# Fitting a minibinder to a Bacillota RNA-binding protein

This site asks a binder to deal with two kinds of chemistry at once. The target, an RNA-binding protein from Bacillota (possibly just one domain of it), presents a helix crowded with arginine and lysine beside a strand that exposes both hydrocarbon and polar backbone. Covering either means making up for the water displaced.

Target sequence: MLTNVQKRFLRKEAHDIDAIFQVGKGGVSPNLIKQVAEALEVRELIKISILQNCDEPKEEVAEMISSRSGSELVQIIGRTIILYKESRNKKQIQLP

Starting minibinder, 94 residues: GEREKREVARILEELIREFRRSDPELASQFAHYLKLLRNGEVSAKDIIENVIEDLREEEEDLREAGLTGENLRVIRIIHEYVRRLKEIQRRLNQ

The two are predicted to dock like this:
Amino acid sequence: MLTNVQKRFLRKEAHDIDAIFQVGKGGVSPNLIKQVAEALEVRELIKISILQNCDEPKEEVAEMISSRSGSELVQIIGRTIILYKESRNKKQIQLP
Amino acid sequence: GEREKREVARILEELIREFRRSDPELASQFAHYLKLLRNGEVSAKDIIENVIEDLREEEEDLREAGLTGENLRVIRIIHEYVRRLKEIQRRLNQ
């Protein structure tokens, strides 16, 4: 579990990150979860965009992705989901 | 609408000034929200949730640090901003 200090740090680190995945009409798929998990191992901190054609509530989408990818939900801002997971192989982000 | 967007932008400007010296990291986060709101990247409805969450986290931290006179003053300021934000939120949910 991330502390409030750690969440604020990650939110700041995420300011300049672009979303690298989108969730659309088809919702959250097993292939998306696999891609998210692989990207987290490389980057540790990623953004996912929820497209307007996705009818699922953004909170449910965020919980499903974080739970299934084994990541921490840092923030939902607008229709953007910010996720964090410490890399097993190449730690990059130093949490306070 | 445009009225609520302006109200939230004004609240964010006030919050940046309030926290600039005491918690520059929090002020920076509010500045980021203001940028996103003005650029049309987020709606007022969505960003209100984030502002309230950050303010409540700050209150939690202040209570954990101790209820000194200064910390109580800041908590009262937080409560006033949360009240103002919730009023705007109610209008947007109608």
């Amino acid at each position: 579990m991330l502390t409030n200090v750690q969440k604020r740090f990650l939110r700041k680190e995420a300011h300049d990150i672009d979303a690298i995945f989108q969730v659309g009409k088809g919702g959250v798929s097993p292939n998306l979860i696999k891609q998210v998990a692989e990207a987290l191992e490389v980057r540790e901190l990623i953004k996912i965009s929820i497209l307007q054609n996705c009818d699922e509530p953004k909170e449910e989408v965020a919980e499903m992705i974080s739970s299934r990818s084994g990541s921490e939900l840092v923030q939902i801002i607008g229709r953007t989901i910010i996720l964090y997971k410490e890399s097993r192989n190449k730690k990059q982000i130093q949490l306070p | 609408g445009e009225r609520e967007k302006r109200e939230v932008a004004r609240i964010l400007e006030e919050l940046i000034r309030e926290f600039r010296r005491s918690d520059p990291e929090l002020a920076s986060q509010f500045a980021h929200y203001l940028k996103l709101l003005r650029n049309g990247e987020v709606s007022a409805k969505d960003i209100i949730e984030n502002v309230i969450e950050d303010l409540r986290e700050e209150e939690e931290d202040l209570r954990e640090a101790g209820l000194t006179g200064e910390n109580l003053r800041v908590i009262r300021i937080i409560h006033e901003y949360v009240r103002r934000l919730k009023e705007i939120q109610r209008r947007l949910n109608q």

Every structure and every effect on binding described here is computed, not measured.

## 1. E57H

On binder helix 3, E57 lies against target N4 and forms a salt bridge with target R11. E57H, compared with the starting design, produces looser predicted binding. The histidine finds no lasting partner, probably because a shorter, mostly neutral side chain cannot replace a carboxylate beside arginine.

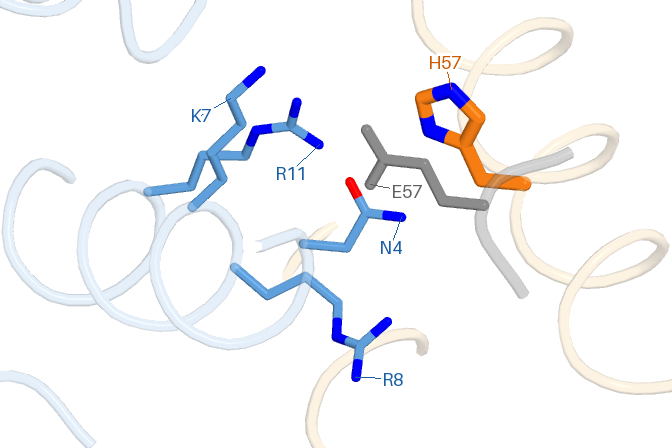
E57H with target N4, K7, R8 and R11, showing the old side chain in gray, the new one in orange and target residues in blue. Throughout, dashed lines are the polar contacts of just the one model drawn; the discussion ignores those that don't recur across predictions.

## 2. H32S/D61Q

Binder H32, on helix 2, rests against target H15, while D61, on helix 3, pairs with target R8. The H32S/D61Q mutant is expected to bind far less avidly than the starting design. No reliable bound arrangement emerges. Losing the ring, the charge or both could be responsible.

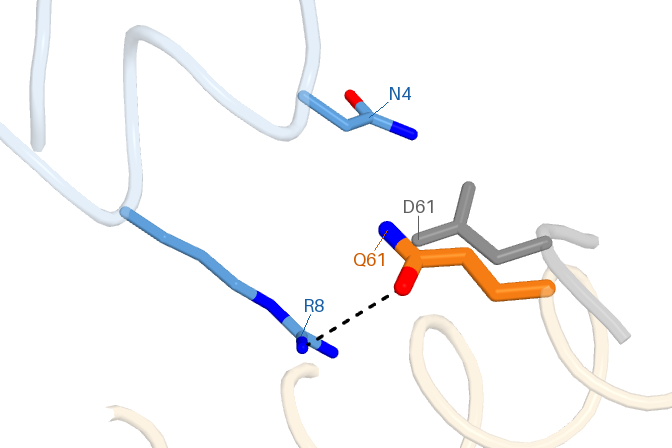
The D61Q swap with target N4 and R8.

## 3. E57D

This swap keeps the charge that binder E57 offers target R11, next to N4, but removes a methylene. The predicted interaction suffers. D57 still touches N4 but no longer pairs with R11. Taken with the histidine result, this suggests that the position needs reach as well as negative charge.

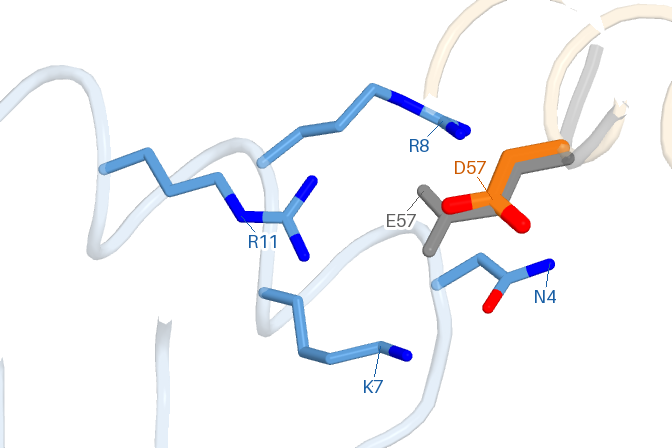
E57D with target N4, K7, R8 and R11.

## 4. L36P

Binder L36 leans from helix 2 onto target I77. L36P produces much looser predicted binding than the best design so far, which is still the start. The complex cannot be modelled with confidence. Proline lacks the backbone NH that a helix relies on, so the damage may extend beyond one contact.

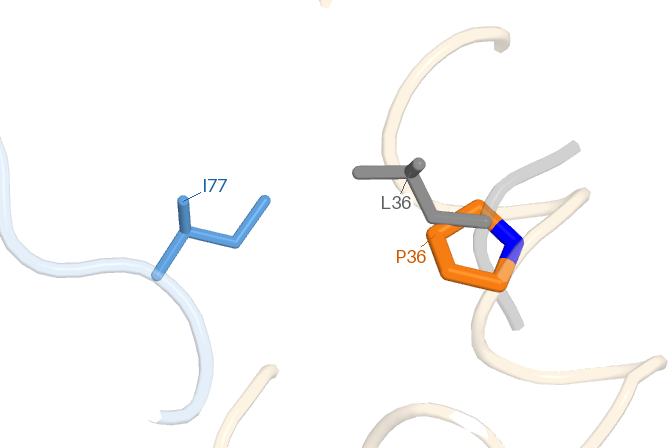
L36P with target I77.

## 5. N50D

From helix 3, binder N50 hydrogen-bonds to the backbone of target I76 and lies against I77. The N50D mutant is predicted to bind far less avidly. D50 only grazes target Q75, I76 and I77. Aspartate has nearly the same shape but no side-chain NH2, so the strand probably needs a hydrogen-bond donor here.

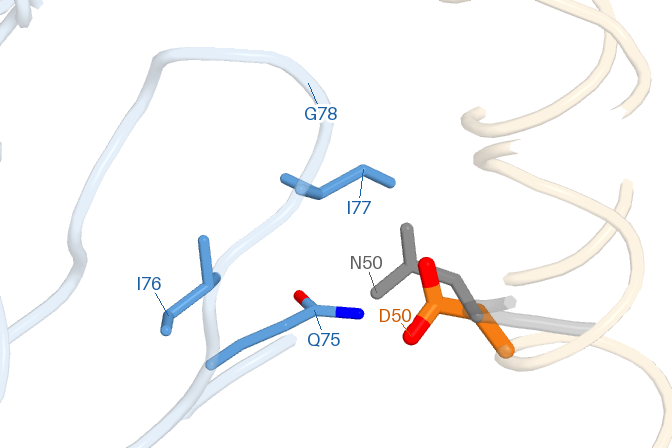
N50D with target Q75, I76, I77 and G78.

## 6. D46H/E58R

Both swaps fall on binder helix 3, where D46 pairs with target K58 and touches the loop residue G78, and E58 just brushes target R8. The predicted interaction is essentially unaffected, and neither swap is kept.

H46 hydrogen-bonds to K58 and stays against G78, while binder R58 remains marginal. Binder N50 gains a hydrogen bond to target Q75, as L36 and I47 leave target I77. A neutral partner may suffice for the target lysine, although offsetting effects are possible.

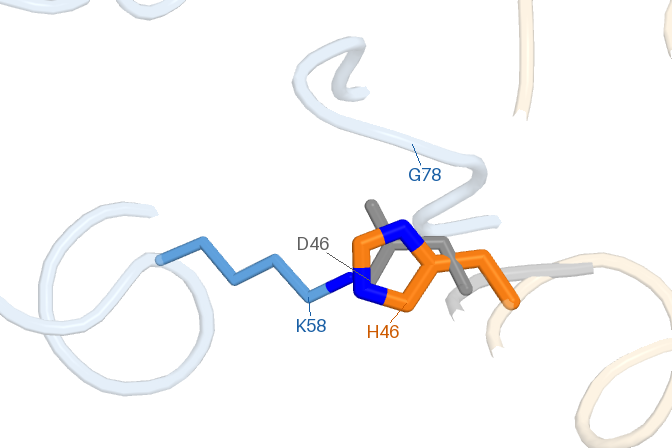
D46H with target K58 and G78.

## 7. H32Q

Here the binder histidine that rests on target H15 changes alone. H32Q, compared with the best design so far, produces looser modelled binding. Q32 still touches H15, and binder Q29 now also meets target R11, so lost contacts do not explain the result. Perhaps a flat ring fits H15 better than a flexible amide does.

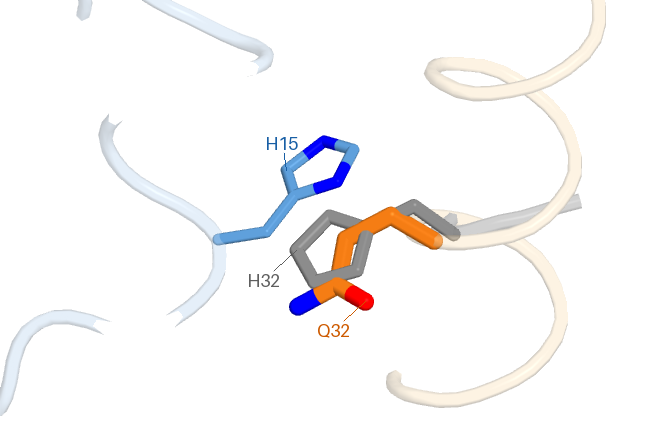
H32Q with target H15.

## 8. D46Y/N50W

Aromatics replace binder D46, which meets target K58 and G78, and N50, which holds the target strand at I76 and I77. This mutant is expected to bind far less avidly. Its placement on the target is too uncertain to interpret. Tryptophan may be too bulky for the asparagine's niche, but the tyrosine could also contribute.

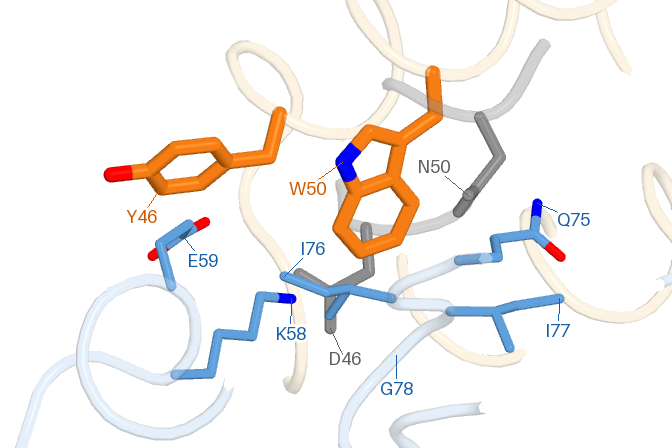
D46Y/N50W with target K58, E59 and Q75 through G78.

## 9. D61Y

Tyrosine replaces binder D61, the salt-bridge partner of target R8. The modelled interaction suffers. Y61 makes no persistent contact, and farther away binder L36 and I47 lose target I77 while V42 loses G78. Exchanging a small acid for a large ring seems to alter how the whole binder sits.

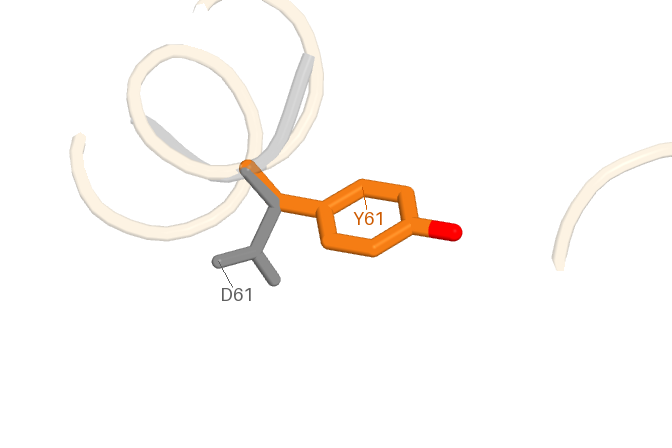
D61Y, with the old binder laid onto the new pose and no target residue near enough to draw.

## 10. E49W/D61R

On helix 3, binder E49 sits near the like-charged target E59, while D61 pairs with target R8. E49W/D61R produces looser predicted binding. W49 finds no steady partner, and R61 now puts positive charge beside R8, plausibly trading one repulsion for another. Binder D23 picks up R8, but N50 loses its packing against target I77 and E60 its hydrogen bond to target N4.

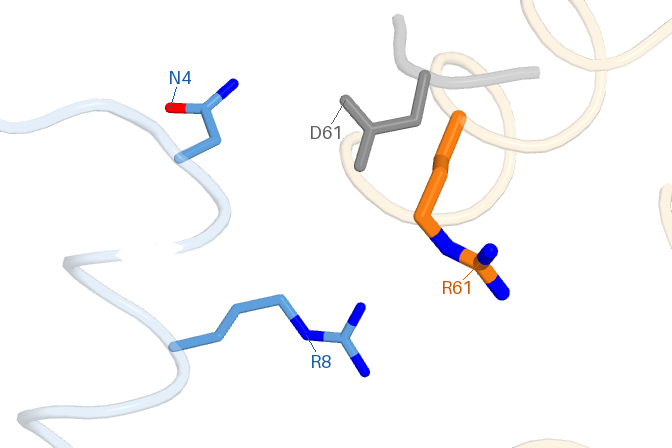
D61R with target N4 and R8.

## 11. Q29I

Binder Q29, on helix 2, hydrogen-bonds to target H15. The Q29I mutant is predicted to bind more avidly, and it becomes the best design so far.

I29 settles against target R8, and its neighbours join in: L26 also lies on R8, D23 forms a salt bridge with it, and E25 meets target K12. Binder L36 and I47 give up target I77. Arginine and lysine carry long hydrocarbon stems beneath their charges, and covering these probably repays the lost contacts.

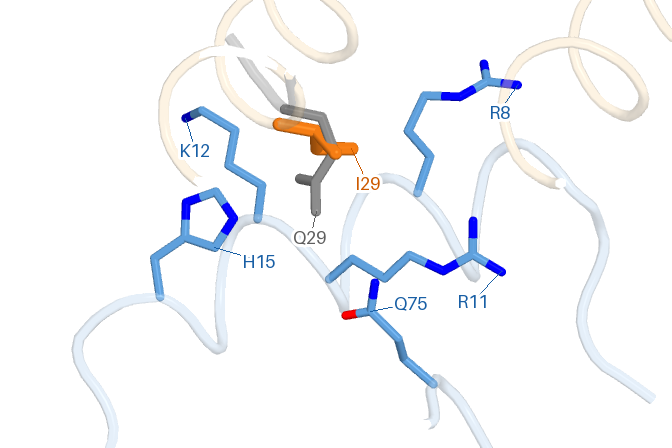
Q29I with target R8, R11, K12, H15 and Q75.

## 12. L26Q/V42K

With I29 in place, binder L26 lies on target R8, and V42, in a loop, covers target I77 and G78. The predicted interaction with the L26Q/V42K variant suffers badly. The binder docks differently, with Q26 hydrogen-bonding to R8 and K42 pairing with target E13. These polar links apparently cannot replace the nonpolar fit, though either swap could be the main cause.

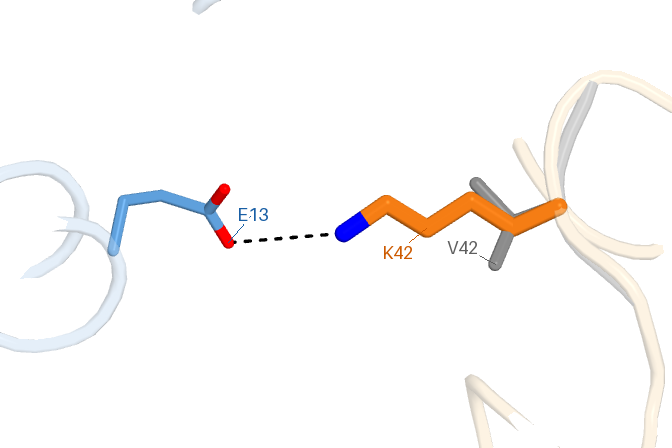
V42K with target E13, the old binder laid onto the new pose.

## 13. I29E/D61S

Binder I29 rests on target R8, while D61 pairs with that arginine and hydrogen-bonds to target N4. I29E/D61S produces far looser predicted binding than the best design so far.

E29 touches target R11 and hydrogen-bonds to H15 and Q75, and binder L36 and I47 regain target I77. However, S61 holds nothing steadily, and binder E25, L26 and S28 lose their packing against target R8 and K12. A weaker grip on the target helix, from either swap or both, is the likely cost.

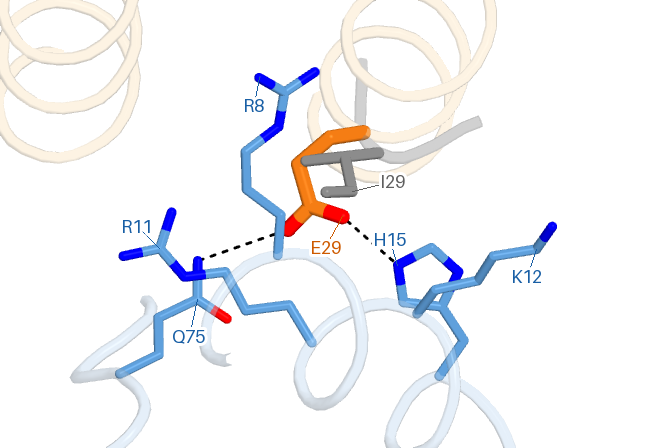
I29E with target R8, R11, K12, H15 and Q75.

## 14. E25Y/N50S

Binder E25, on helix 2, touches target K12, while N50 engages target Q75, I77 and the I76 backbone. The E25Y/N50S mutant is expected to bind much less avidly. Y25 covers target F9 as well as K12, but S50 scarcely reaches the strand. Given N50D, serine is the likelier culprit, although the tyrosine's own effect is unknown.

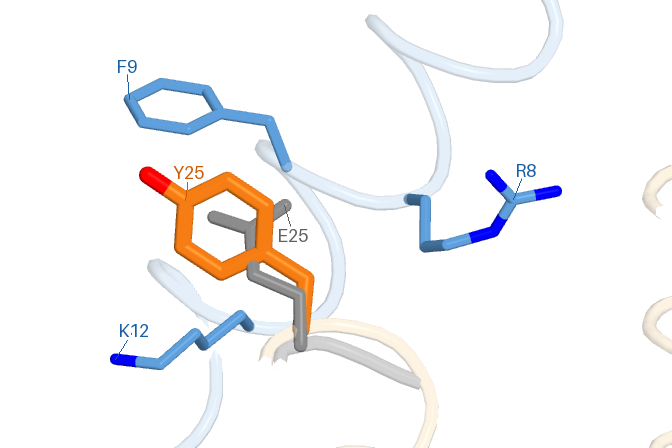
E25Y with target R8, F9 and K12.

## 15. V51A/E64A

Neither V51 nor E64, both on binder helix 3, is in regular contact with the target. The predicted interaction benefits, and both swaps are carried forward with Q29I. The alanines make no steady contact either, and binder D61 even loses its salt bridge to target R8, so the contacts do not explain the gain. Alanine's preference for helices is one possible factor.

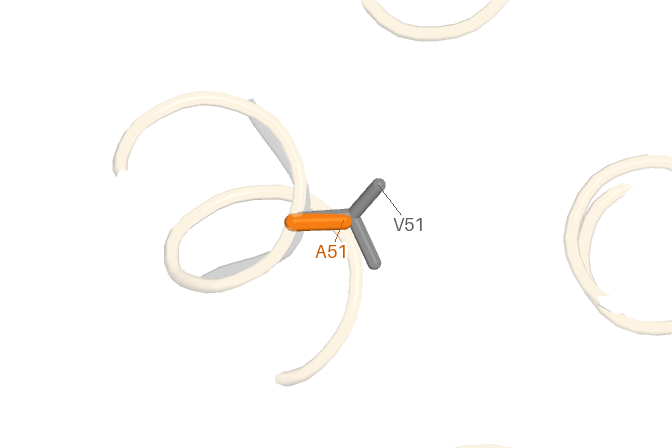
V51A, with no target residue near enough to draw.

## 16. E25I

Binder E25 now lies along target R8 and K12 without forming a salt bridge to either. E25I, compared with the best design so far, produces tighter predicted binding and is kept.

I25 covers the same residues, presumably matching their hydrocarbon stems better. Target R8 exchanges its salt bridge with binder D23 for one with D61, and binder E57 gains a backbone hydrogen bond with target N4.

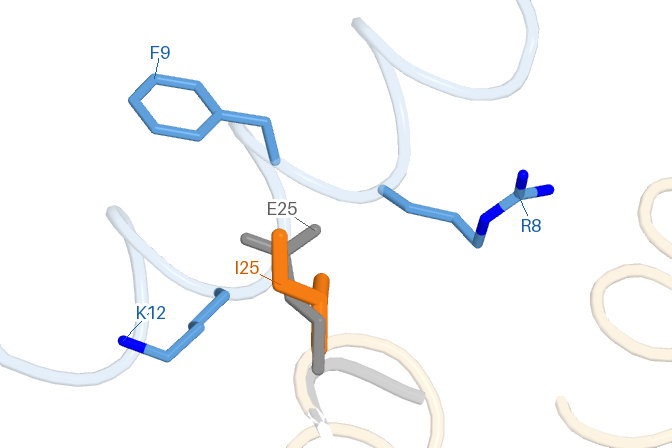
E25I with target R8, F9 and K12.

## 17. I25K/D61N

Binder I25 covers target R8 and K12, and D61 engages target N4 and R8. The I25K/D61N mutant is predicted to bind far less avidly. K25 retains only K12, N61 merely skims the target, and binder E57 loses its backbone hydrogen bond with N4 and its salt bridge to target K7. Both swaps make the binder more positive opposite a basic helix, which probably works against it.

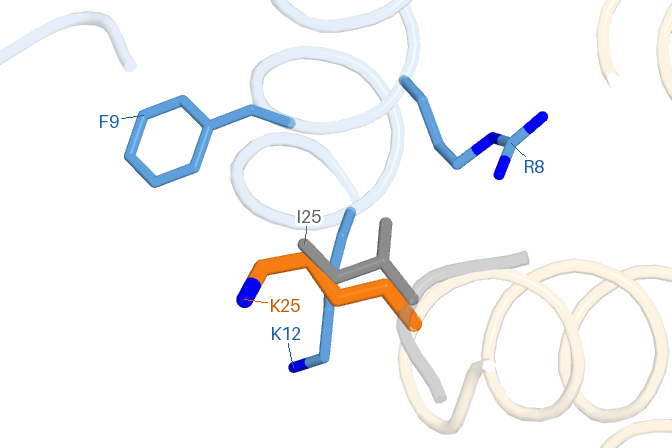
I25K with target R8, F9 and K12.

## 18. I47Y

Binder I47, on helix 3, makes only glancing contact with target I77. The modelled interaction with the I47Y variant suffers greatly. Y47 does press against I77, but binder V42 loses its own contact there. The larger ring may crowd a junction that already fits.

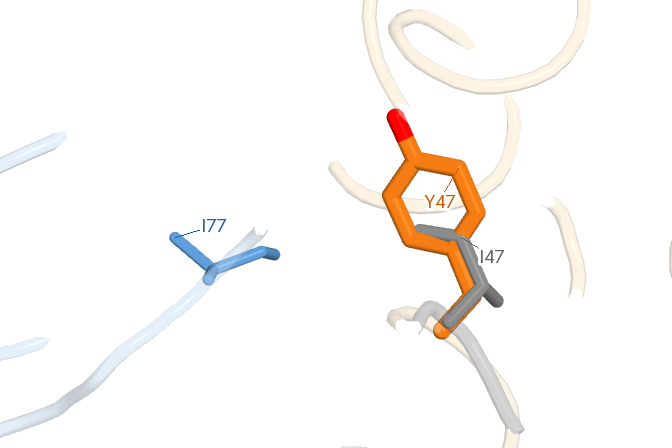
I47Y with target I77.

## What this target wants from a binder

The best design overall is E25I/Q29I/V51A/E64A, with a confidently modelled interface and much stronger predicted binding than the start.

Final sequence: GEREKREVARILEELIREFRRSDPILASIFAHYLKLLRNGEVSAKDIIENAIEDLREEEEDLRAAGLTGENLRVIRIIHEYVRRLKEIQRRLNQ

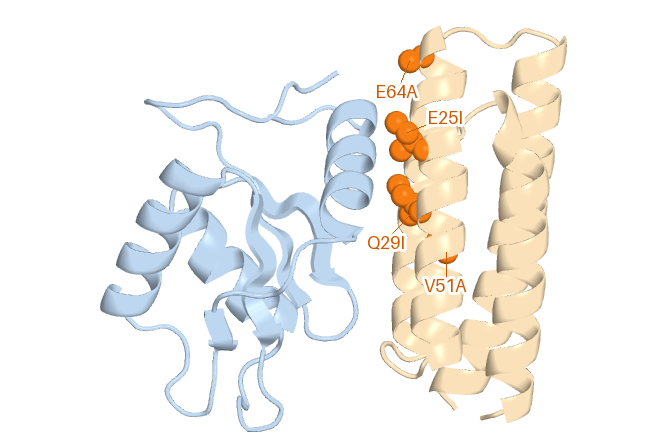
The final complex, with the target pale blue, the binder pale orange and side chains that differ from the start as orange spheres.

The predictions favor approaching the target's basic helix in two ways. Binder helix 2 supplies nonpolar side chains, I25, L26 and I29, across target R8, R11 and K12, plus the H32 ring against target H15. Binder helix 3 supplies acids: E53, D54 and E57 for target R11, and E58 and D61 for target R8. Position 57 appears to need glutamate's length, and every mutant lacking D61 fares worse, though only D61Y tests that position alone.

Along the target's strand and loop, the predictions favor asparagine at binder position 50, bonded to target Q75 and the I76 backbone, with binder Y33 and V42 around target I77. Binder position 46 seems more tolerant, provided it can partner target K58. Away from the contacts, alanines at 51 and 64 are favored as a pair.

The changes that the predictions disfavor are proline within helix 2, a bulky ring at 47, loss of the amide at 50 and, judging from paired swaps, positive charge facing the basic helix or polar side chains in place of the nonpolar ones.